# A nanobody against a helix and strand of a Streptomyces NTF2 family protein

The surface covered by the binder consisted of an alanine-rich helix near the target's N-terminus and an adjoining stretch of β-sheet bearing charged side chains. The target was a nuclear transport factor 2 (NTF2) family protein from an unclassified Streptomyces, and the binder was a nanobody (VHH). All structures and all gains or losses in binding were computed, and none was checked by experiment.

Target sequence: MEEPNRSLIGAFWASYATGNLSALRDDVLAADAVWHMPGRHPLSGTYRGTAAICGFLRELGTHDFRAEVLFAGADDRHVVELHDCTSGDGDLAMTWVLVFRIEHGRIAGIRHYPADAHAADTYFRNR

Starting nanobody: DVQLVESGGGLVQPGGSLRLSCAASESDLSNDYMAWYRQGPGEQRELVAVISSDGKPYYADSVKGRFTISRDNAKNMVYLLMSNLRPEDTAVYYCNRLLRRPWGQGTQVTVSS

Here is the predicted structure of the unmutated complex.
């Protein structure tokens, strides 16, 4: 069974994980999509529109995070994923929740919920 | 619960080709995004290619144009055709659902003259 919201999130991860940012912009993100990274660090903030989001994702990619989905749930407007994430150098390891908001078959919003916001702040400040 | 078995690895000369296979014995994979990962000596596991449930492929830049991922949902199989192999492609190759921990033994690919 292929549900549109699960397929959309699959396309998001496939595009991001392979560095295919044009597919993200063109097929996955709403033009006015909003990505929120909480915290008090250089990557924290709200990124509006596909250009800003792709810039954020390129910068995030320099940290070489490895993620594994531990749990996912969805309704007709949201996908929630619990991830086990580790930075490439191993200095940040924690679970994260990501909440995707879906409108008109596109990701309209993404918000991070780190398990330990202070550890995330410390990691990103020192990089 | 889900057991995935990788096969088709081996020793090959630079420029050569291999076709890897991924089979599941107890679970239907047809609705899942499937991925091939690899892990070279002393390296972290990296994603190589992804295929959507309906056959759309995605590739890491390092293998684009040389590797082809495909699937046969009727046989519950996923494949990785590797062409123009280079020594840096030497690794154990694993398959699993996208963003799931690889759970099989993997299949060794060694590219050496």
């Amino acid at each position: 069974m292929e549900e549109p919201n699960r397929s959309l999130i699959g396309a998001f991860w496939a595009s991001y994980a392979t560095g295919n940012l044009s597919a993200l912009r063109d097929d996955v993100l709403a033009a006015d999509a909003v990505w929120h990274m909480p915290g008090r660090h250089p990557l924290s903030g709200t990124y509006r529109g596909t250009a800003a989001i792709c810039g954020f994702l390129r910068e995030l990619g320099t940290h070489d995070f490895r993620a594994e989905v531990l749990f996912a749930g969805a309704d007709d407007r949201h996908v929630v994923e619990l991830h086990d994430c580790t930075s490439g150098d191993g200095d940040l390891a924690m679970t994260w929740v990501l909440v995707f908001r879906i409108e008109h078959g596109r990701i309209a919003g993404i918000r991070h919920y780190p398990a330990d916001a202070h550890a995330a702040d410390t990691y990103f400040r020192n990089r | 619960d889900v057991q995935l078995v990788e096969s088709g690895g081996g020793l090959v000369q630079p420029g050569g080709s291999l076709r890897l296979s991924c089979a599941a014995s107890e679970s239907d994979l047809s609705n899942d995004y499937m991925a091939w990962y690899r892990q070279g000596p002393g390296e972290q596991r990296e994603l190589v290619a992804v295929i959507s449930s309906d056959g759309k492929p995605y590739y890491a830049d390092s293998v684009k144009g040389r590797f082809t991922i495909s699937r046969d949902n009727a046989k519950n199989m996923v494949y990785l055709l590797m062409s123009n192999l280079r020594p840096e492609d030497t690794a154990v190759y694993y398959c699993n659902r996208l963003l799931r921990r690889p759970w099989g033994q993997g299949t060794q690919v060694t590219v050496s003259s």

Residues are numbered sequentially along each chain, without an antibody numbering scheme. In the starting model, the binder's Y33 in CDR1, V50 and Y58 in CDR2, and L98 in CDR3 gathered around A14 of the target helix. Further along CDR3, L99 paired with the backbone of target V69, and R101 met the target's acidic E68 and D84. Each candidate was made from the best design up to that point, called the template, and compared with it.

## The acidic patch and the helix face

The candidate combining Y59I in CDR2 with R101W in CDR3 was strongly disfavored by the calculation. Y59 had only grazed target T18, whereas R101 had formed salt bridges with target E68 and D84. No reliable binding orientation emerged. Exchanging a cation for a bulky neutral ring beside carboxylates was a plausible cause, but the substitutions were not tested separately.

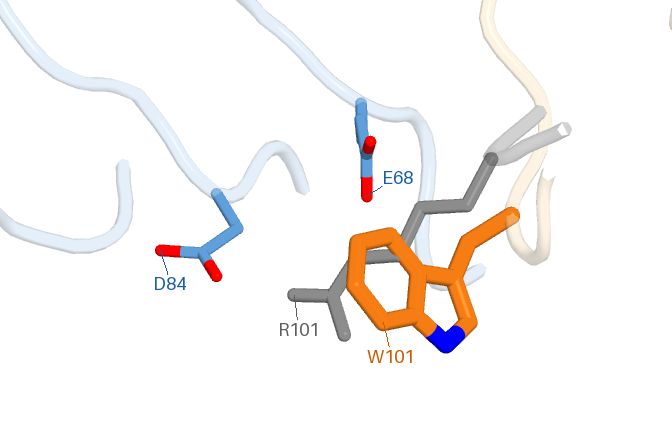
R101W beside target E68 and D84, with the old side chain in gray, the new one in orange and target residues in blue. The close-ups each come from a single predicted structure, whose polar contacts are dashed; a bond that most other predictions lack is treated as absent in the text.

With Y58M and R101A, the modelled interface deteriorated sharply. The ring of Y58 had rested across target A14, S15 and T18, but this candidate could not be placed with confidence. Methionine lacks that flat face and alanine cannot form salt bridges, so either change might have been responsible.

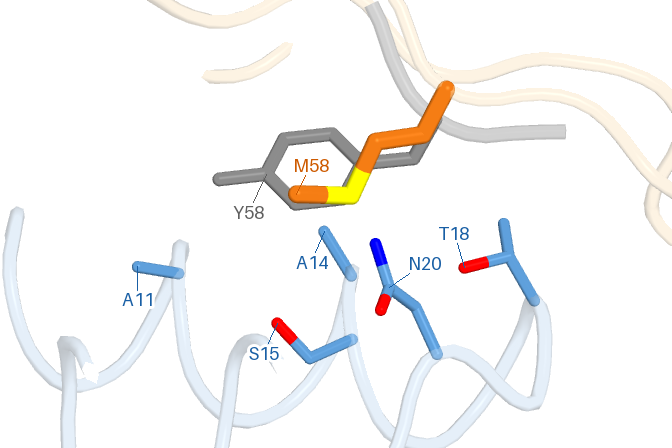
Y58M with target A11, A14, S15 and T18.

L98I, alone in CDR3, was expected to hurt severely. Leucine had lain against target W13 and A14, and its isomer yielded no dependable complex. Isoleucine branches closer to the backbone, which suggested that shape mattered here as well as hydrophobicity.

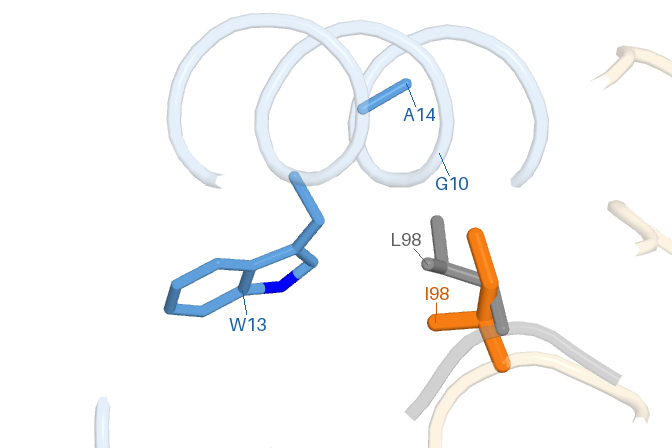
L98I laid onto the template's pose, near target G10, W13 and A14.

The calculation also weighed heavily against N31V in CDR1 paired with Y58F. N31 had brushed target E2, while valine found no steady partner. F58 retained target A14 and T18 but lost S15, and the backbone of binder R101 lost its hydrogen bond to target E68. The tyrosine hydroxyl may have suited the polar end of the helix, though an effect of valine on CDR1 could not be excluded.

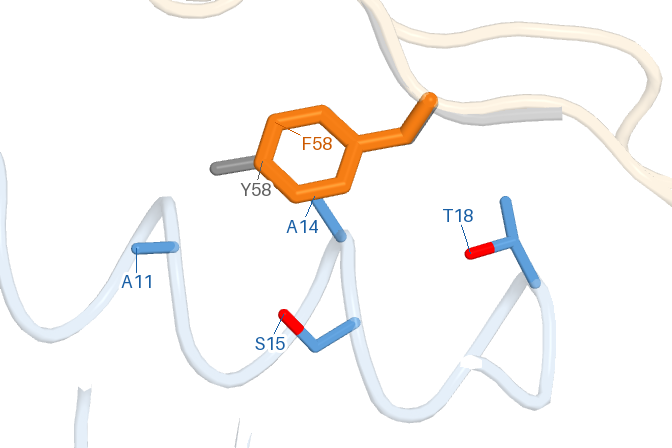
Y58F against target A11, A14, S15 and T18.

## The junction with the sheet and the CDR1 contact

L99F in CDR3 made the modelled interface deteriorate. Leucine had spanned helix and sheet by touching target W13 and V69. Phenylalanine preserved the backbone hydrogen bond to V69 but packed against W13 and A17, and the backbone bond from binder R101 to target E68 disappeared. The ring apparently leaned toward the helix at the sheet's expense.

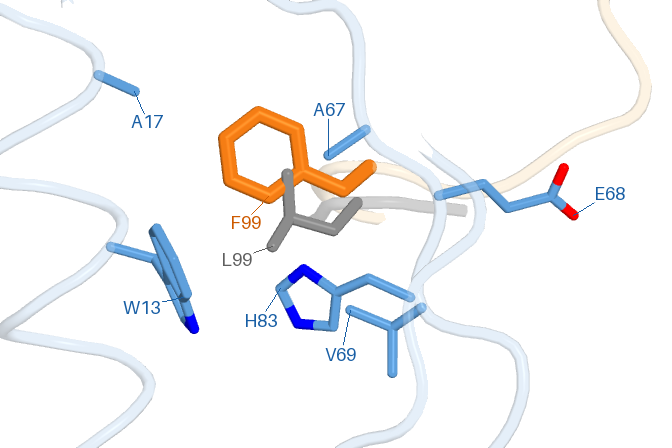
L99F among target W13, A17, V69 and H83.

Y33S in CDR1 was heavily disfavored in the model. Tyrosine had covered target G10, A11 and A14 and hydrogen-bonded to the backbone of S7 and A11; with serine, no convincing arrangement was found. Glycine and alanine leave a helix surface shallow enough for a ring to lie on, and serine was probably too small to cover it.

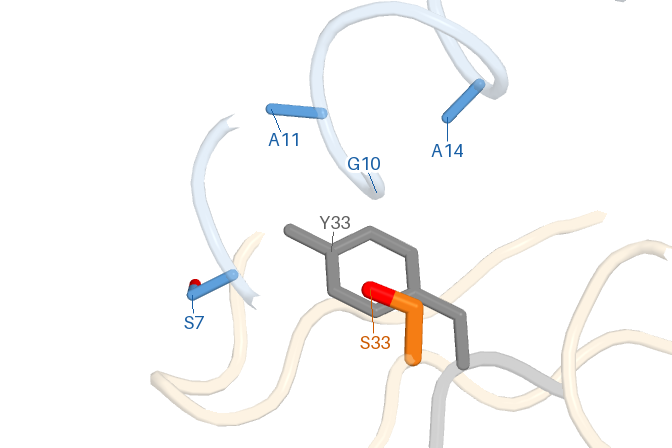
Y33S over target S7, G10, A11 and A14.

L99R improved the modelled interface, and this candidate became the template. Arginine kept leucine's packing with target W13 and V69 and the backbone bond to V69, while adding a salt bridge to E81 and a hydrogen bond to H83. Its aliphatic stem could evidently stand in for leucine while its charged tip reached polar partners on the sheet. These gains seemed to outweigh the hydrogen bonds lost between binder Q44 and target G88, and between the backbone of binder R101 and target E68.

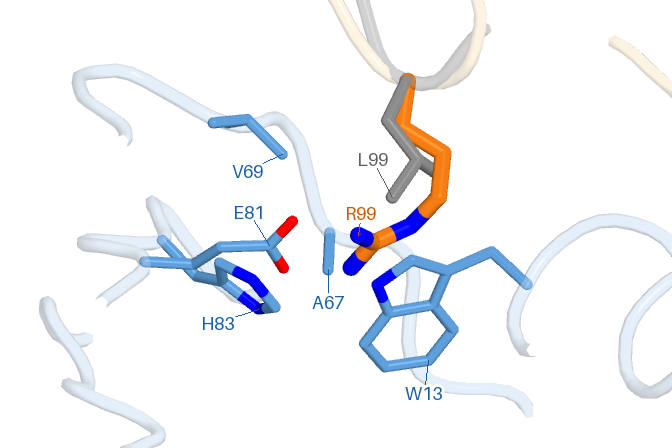
L99R with target W13, V69, E81 and H83.

Y33N was expected to hurt greatly. Of the tyrosine's packing partners, asparagine retained only target G10, and it hydrogen-bonded to the backbone of R6. Binder D54 and Y58 picked up contacts with target S7 and A11, respectively, but L98 left target W13 and A14, and R99 lost its bond to target H83. The ring at position 33 thus appeared to help seat CDR3 as well.

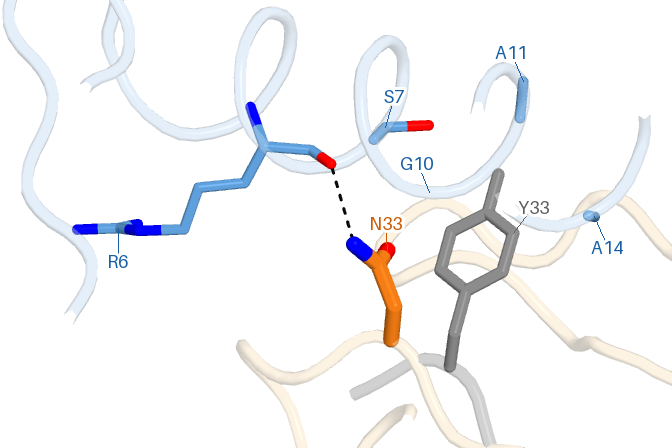
Y33N near target R6, S7, G10 and A14.

## CDR2 and the stretch of CDR3 along the strand

V50W in CDR2 together with R100Y in CDR3 caused a large deterioration of the modelled interface. The nanobody adopted a different pose, with position 50 moving from target A14 to G10 and position 100 from target V69 to R66 and A67. The added aromatic bulk may not have fitted the earlier arrangement, although neither substitution could be singled out.

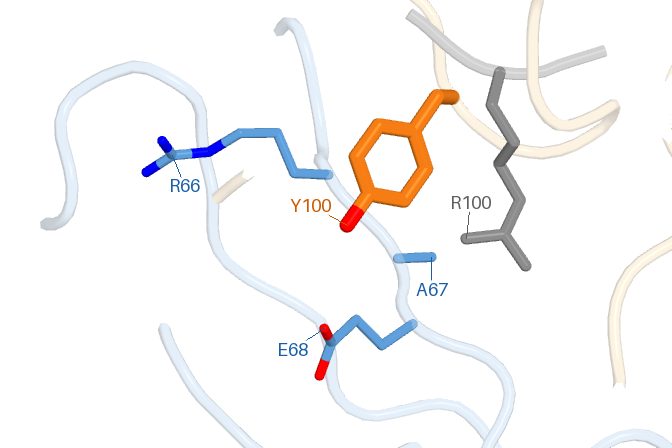
R100Y near target R66, A67 and E68, with the template binder laid onto the new pose.

The calculation strongly disfavored R101I. Isoleucine still touched target E68 and also reached L70, but arginine's salt bridges to E68 and D84 were gone. A purely hydrocarbon side chain probably shielded the carboxylate of E68 from water without offering a polar partner in return.

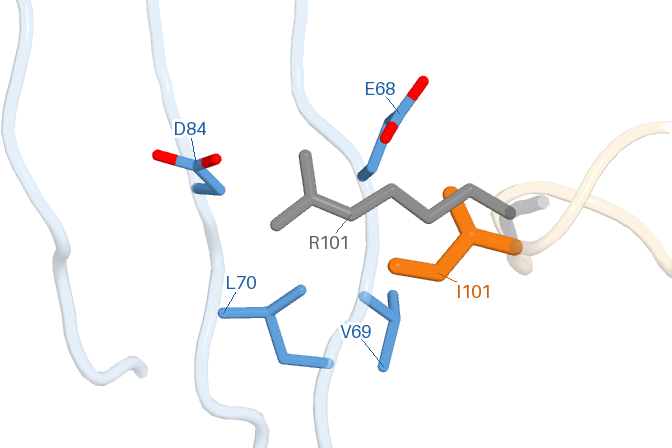
R101I beside target E68, L70 and D84.

Y58W, combined with the reversion R99L, was predicted to hurt badly. Leucine could not reproduce arginine's bonds to target E81 and H83, and tryptophan enlarged the ring lying on target A14. No trustworthy pose remained. Because the starting design had docked with leucine at 99, the tryptophan probably contributed to the loss.

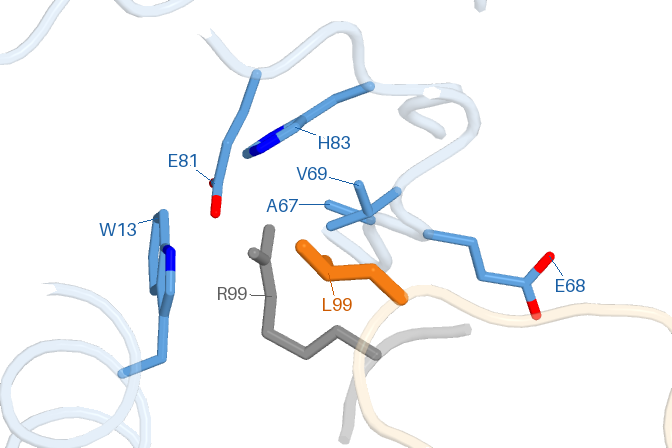
R99L laid onto the template's pose, with target W13, V69, E81 and H83.

## Rings on the helix and side chains facing the strand

Y33F with R101S was favored by the calculation, and both substitutions passed into the template. Phenylalanine gave up the tyrosine's hydrogen bonds but still covered target S7, G10, A11 and A14. Serine exchanged arginine's salt bridges for a hydrogen bond to target E68 and stayed packed against it. Neither the hydroxyl at 33 nor the charge at 101 was therefore indispensable in the model, though the gain could not be assigned to either change.

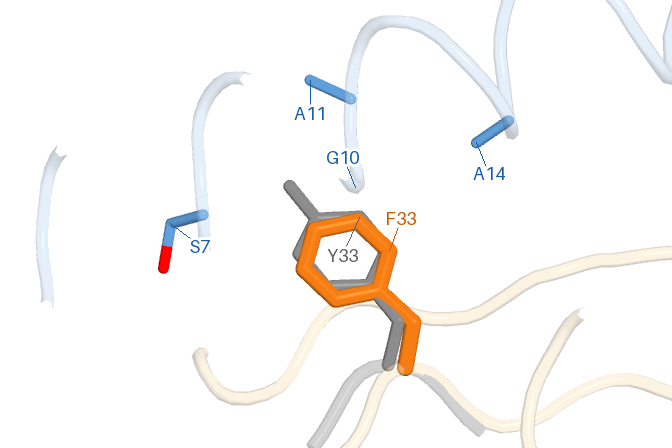
Y33F over target S7, G10, A11 and A14.

R100K and S101T left the modelled interface essentially unchanged, and the template was retained. Lysine made only glancing contact with target V69, where arginine had packed, while threonine reproduced serine's hydrogen bond and packing with target E68. This stretch of CDR3 appeared to tolerate conservative exchanges.

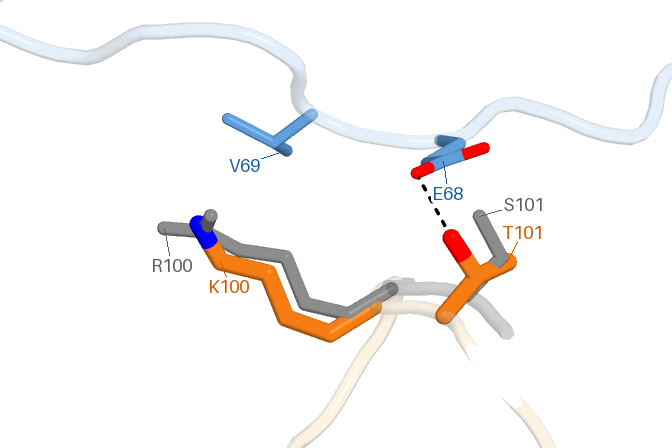
R100K and S101T alongside target E68 and V69.

The modelled interface deteriorated steeply with F33L and Y58L. The rings had together covered the target helix from S7 to T18, and without them the binder's position became uncertain. Leucine is hydrophobic but not flat, and may have matched this shallow surface poorly at either site or both.

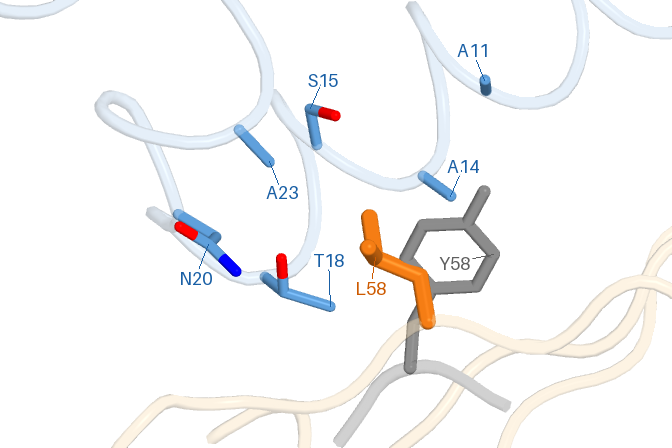
Y58L near target A11, A14, S15 and T18.

Y58W on its own was strongly disfavored by the calculation. Tryptophan kept target A14 and T18, added A11, and hydrogen-bonded to S15, against which tyrosine had packed. Binder R99 also gained target A67. These contacts did not explain the result, a reminder that a longer list of interactions need not mean a better design.

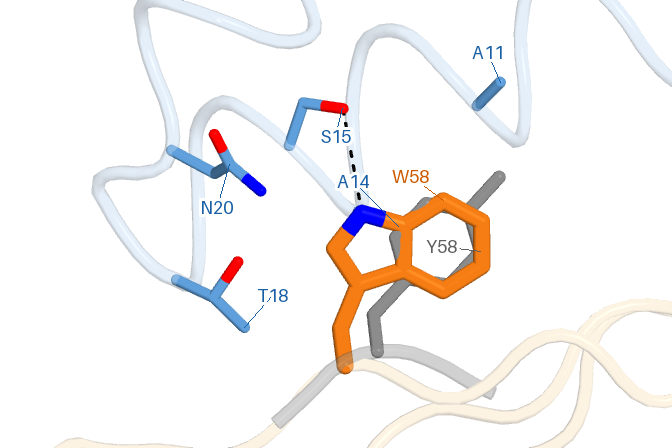
Y58W with target A11, A14, S15 and T18.

F33H with Y58S was expected to hurt considerably. The template's packing along the helix gave way to a complex too uncertain to interpret. Histidine is smaller and more polar than phenylalanine, and serine has no ring, so the pair probably covered the target's alanines less well. Their separate shares were unknown.

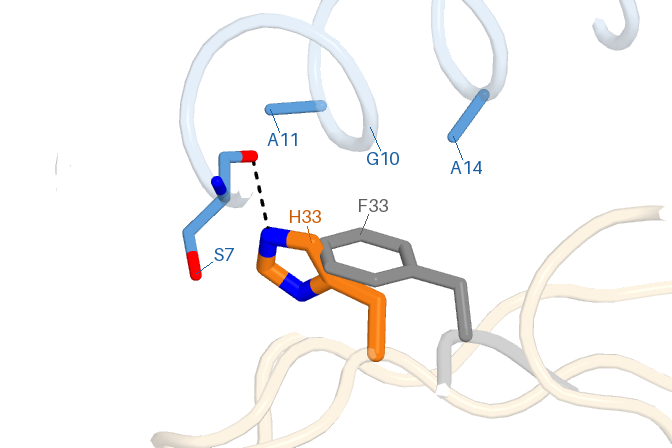
F33H over target S7, G10, A11 and A14.

## The hydrophobic contact at target W13

With L98F the modelled interface improved, and the substitution was carried into the template. Phenylalanine touched target W13 and A14, as leucine had, while binder F33 lost its contact with A14. The unchanged partners at 98 did not account for the gain, but a larger, planar side chain may have fitted more closely beside the target's indole ring.

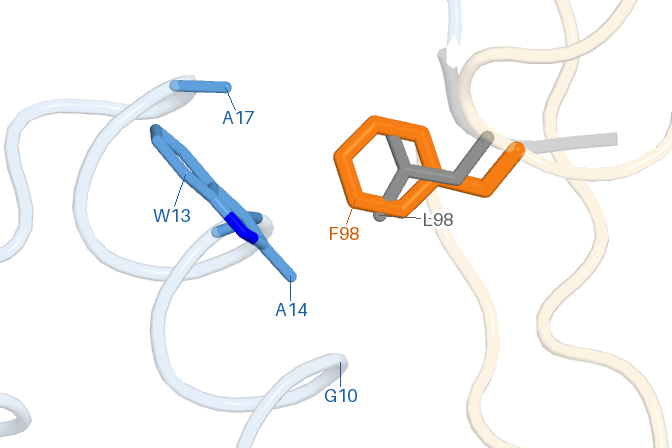
L98F among target G10, W13, A14 and A17.

F98G was heavily disfavored in the prediction. Glycine removed the side chain that had met target W13 and A14, and no credible binding pose was obtained. Lost hydrophobic contact and a more flexible CDR3 were both likely contributors.

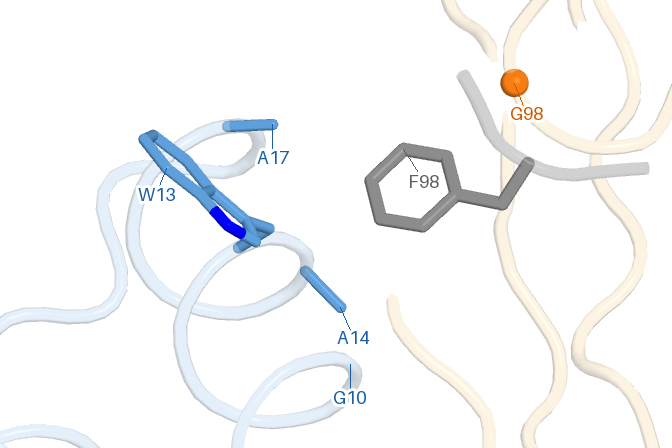
F98G laid onto the template's pose, near target G10, W13, A14 and A17.

## The interface as a whole

The best design carried Y33F, L98F, L99R and R101S. The calculation favored it by a wide margin over the starting nanobody, and its interface was predicted with confidence.

Final nanobody: DVQLVESGGGLVQPGGSLRLSCAASESDLSNDFMAWYRQGPGEQRELVAVISSDGKPYYADSVKGRFTISRDNAKNMVYLLMSNLRPEDTAVYYCNRFRRSPWGQGTQVTVSS

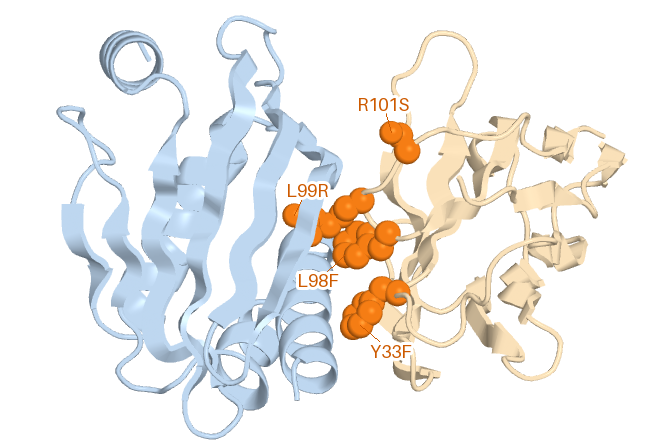
The final complex, with the target in pale blue, the binder in pale orange and the side chains that differ from the start as orange spheres.

The predictions favored aromatic cover for the target helix: phenylalanine at binder position 33 over S7, G10 and A11, phenylalanine at 98 against W13 and A14, and tyrosine at 58 over A14 and S15. Toward the sheet they favored arginine at 99, which combined packing and backbone pairing at target V69 with polar bonds to E81 and H83. Position 101 was best served by a polar partner for target E68, such as serine or threonine, and position 100 accepted arginine or lysine. Binder L47 and V50 on the helix alanines, and the salt bridge from binder K56 to target D27, completed the interface, although none was varied alone.

The predictions argued against small polar residues at 33, isoleucine or glycine at 98, phenylalanine at 99, isoleucine at 101 and tryptophan at 58. Other replacements at 58, tryptophan or alanine at 101, and large rings at 50 and 100 were disfavored only in pairs, making them less certain warnings. Overall, the models preferred flat rings of suitable size on the shallow helix and polar side chains facing the acidic residues of the sheet.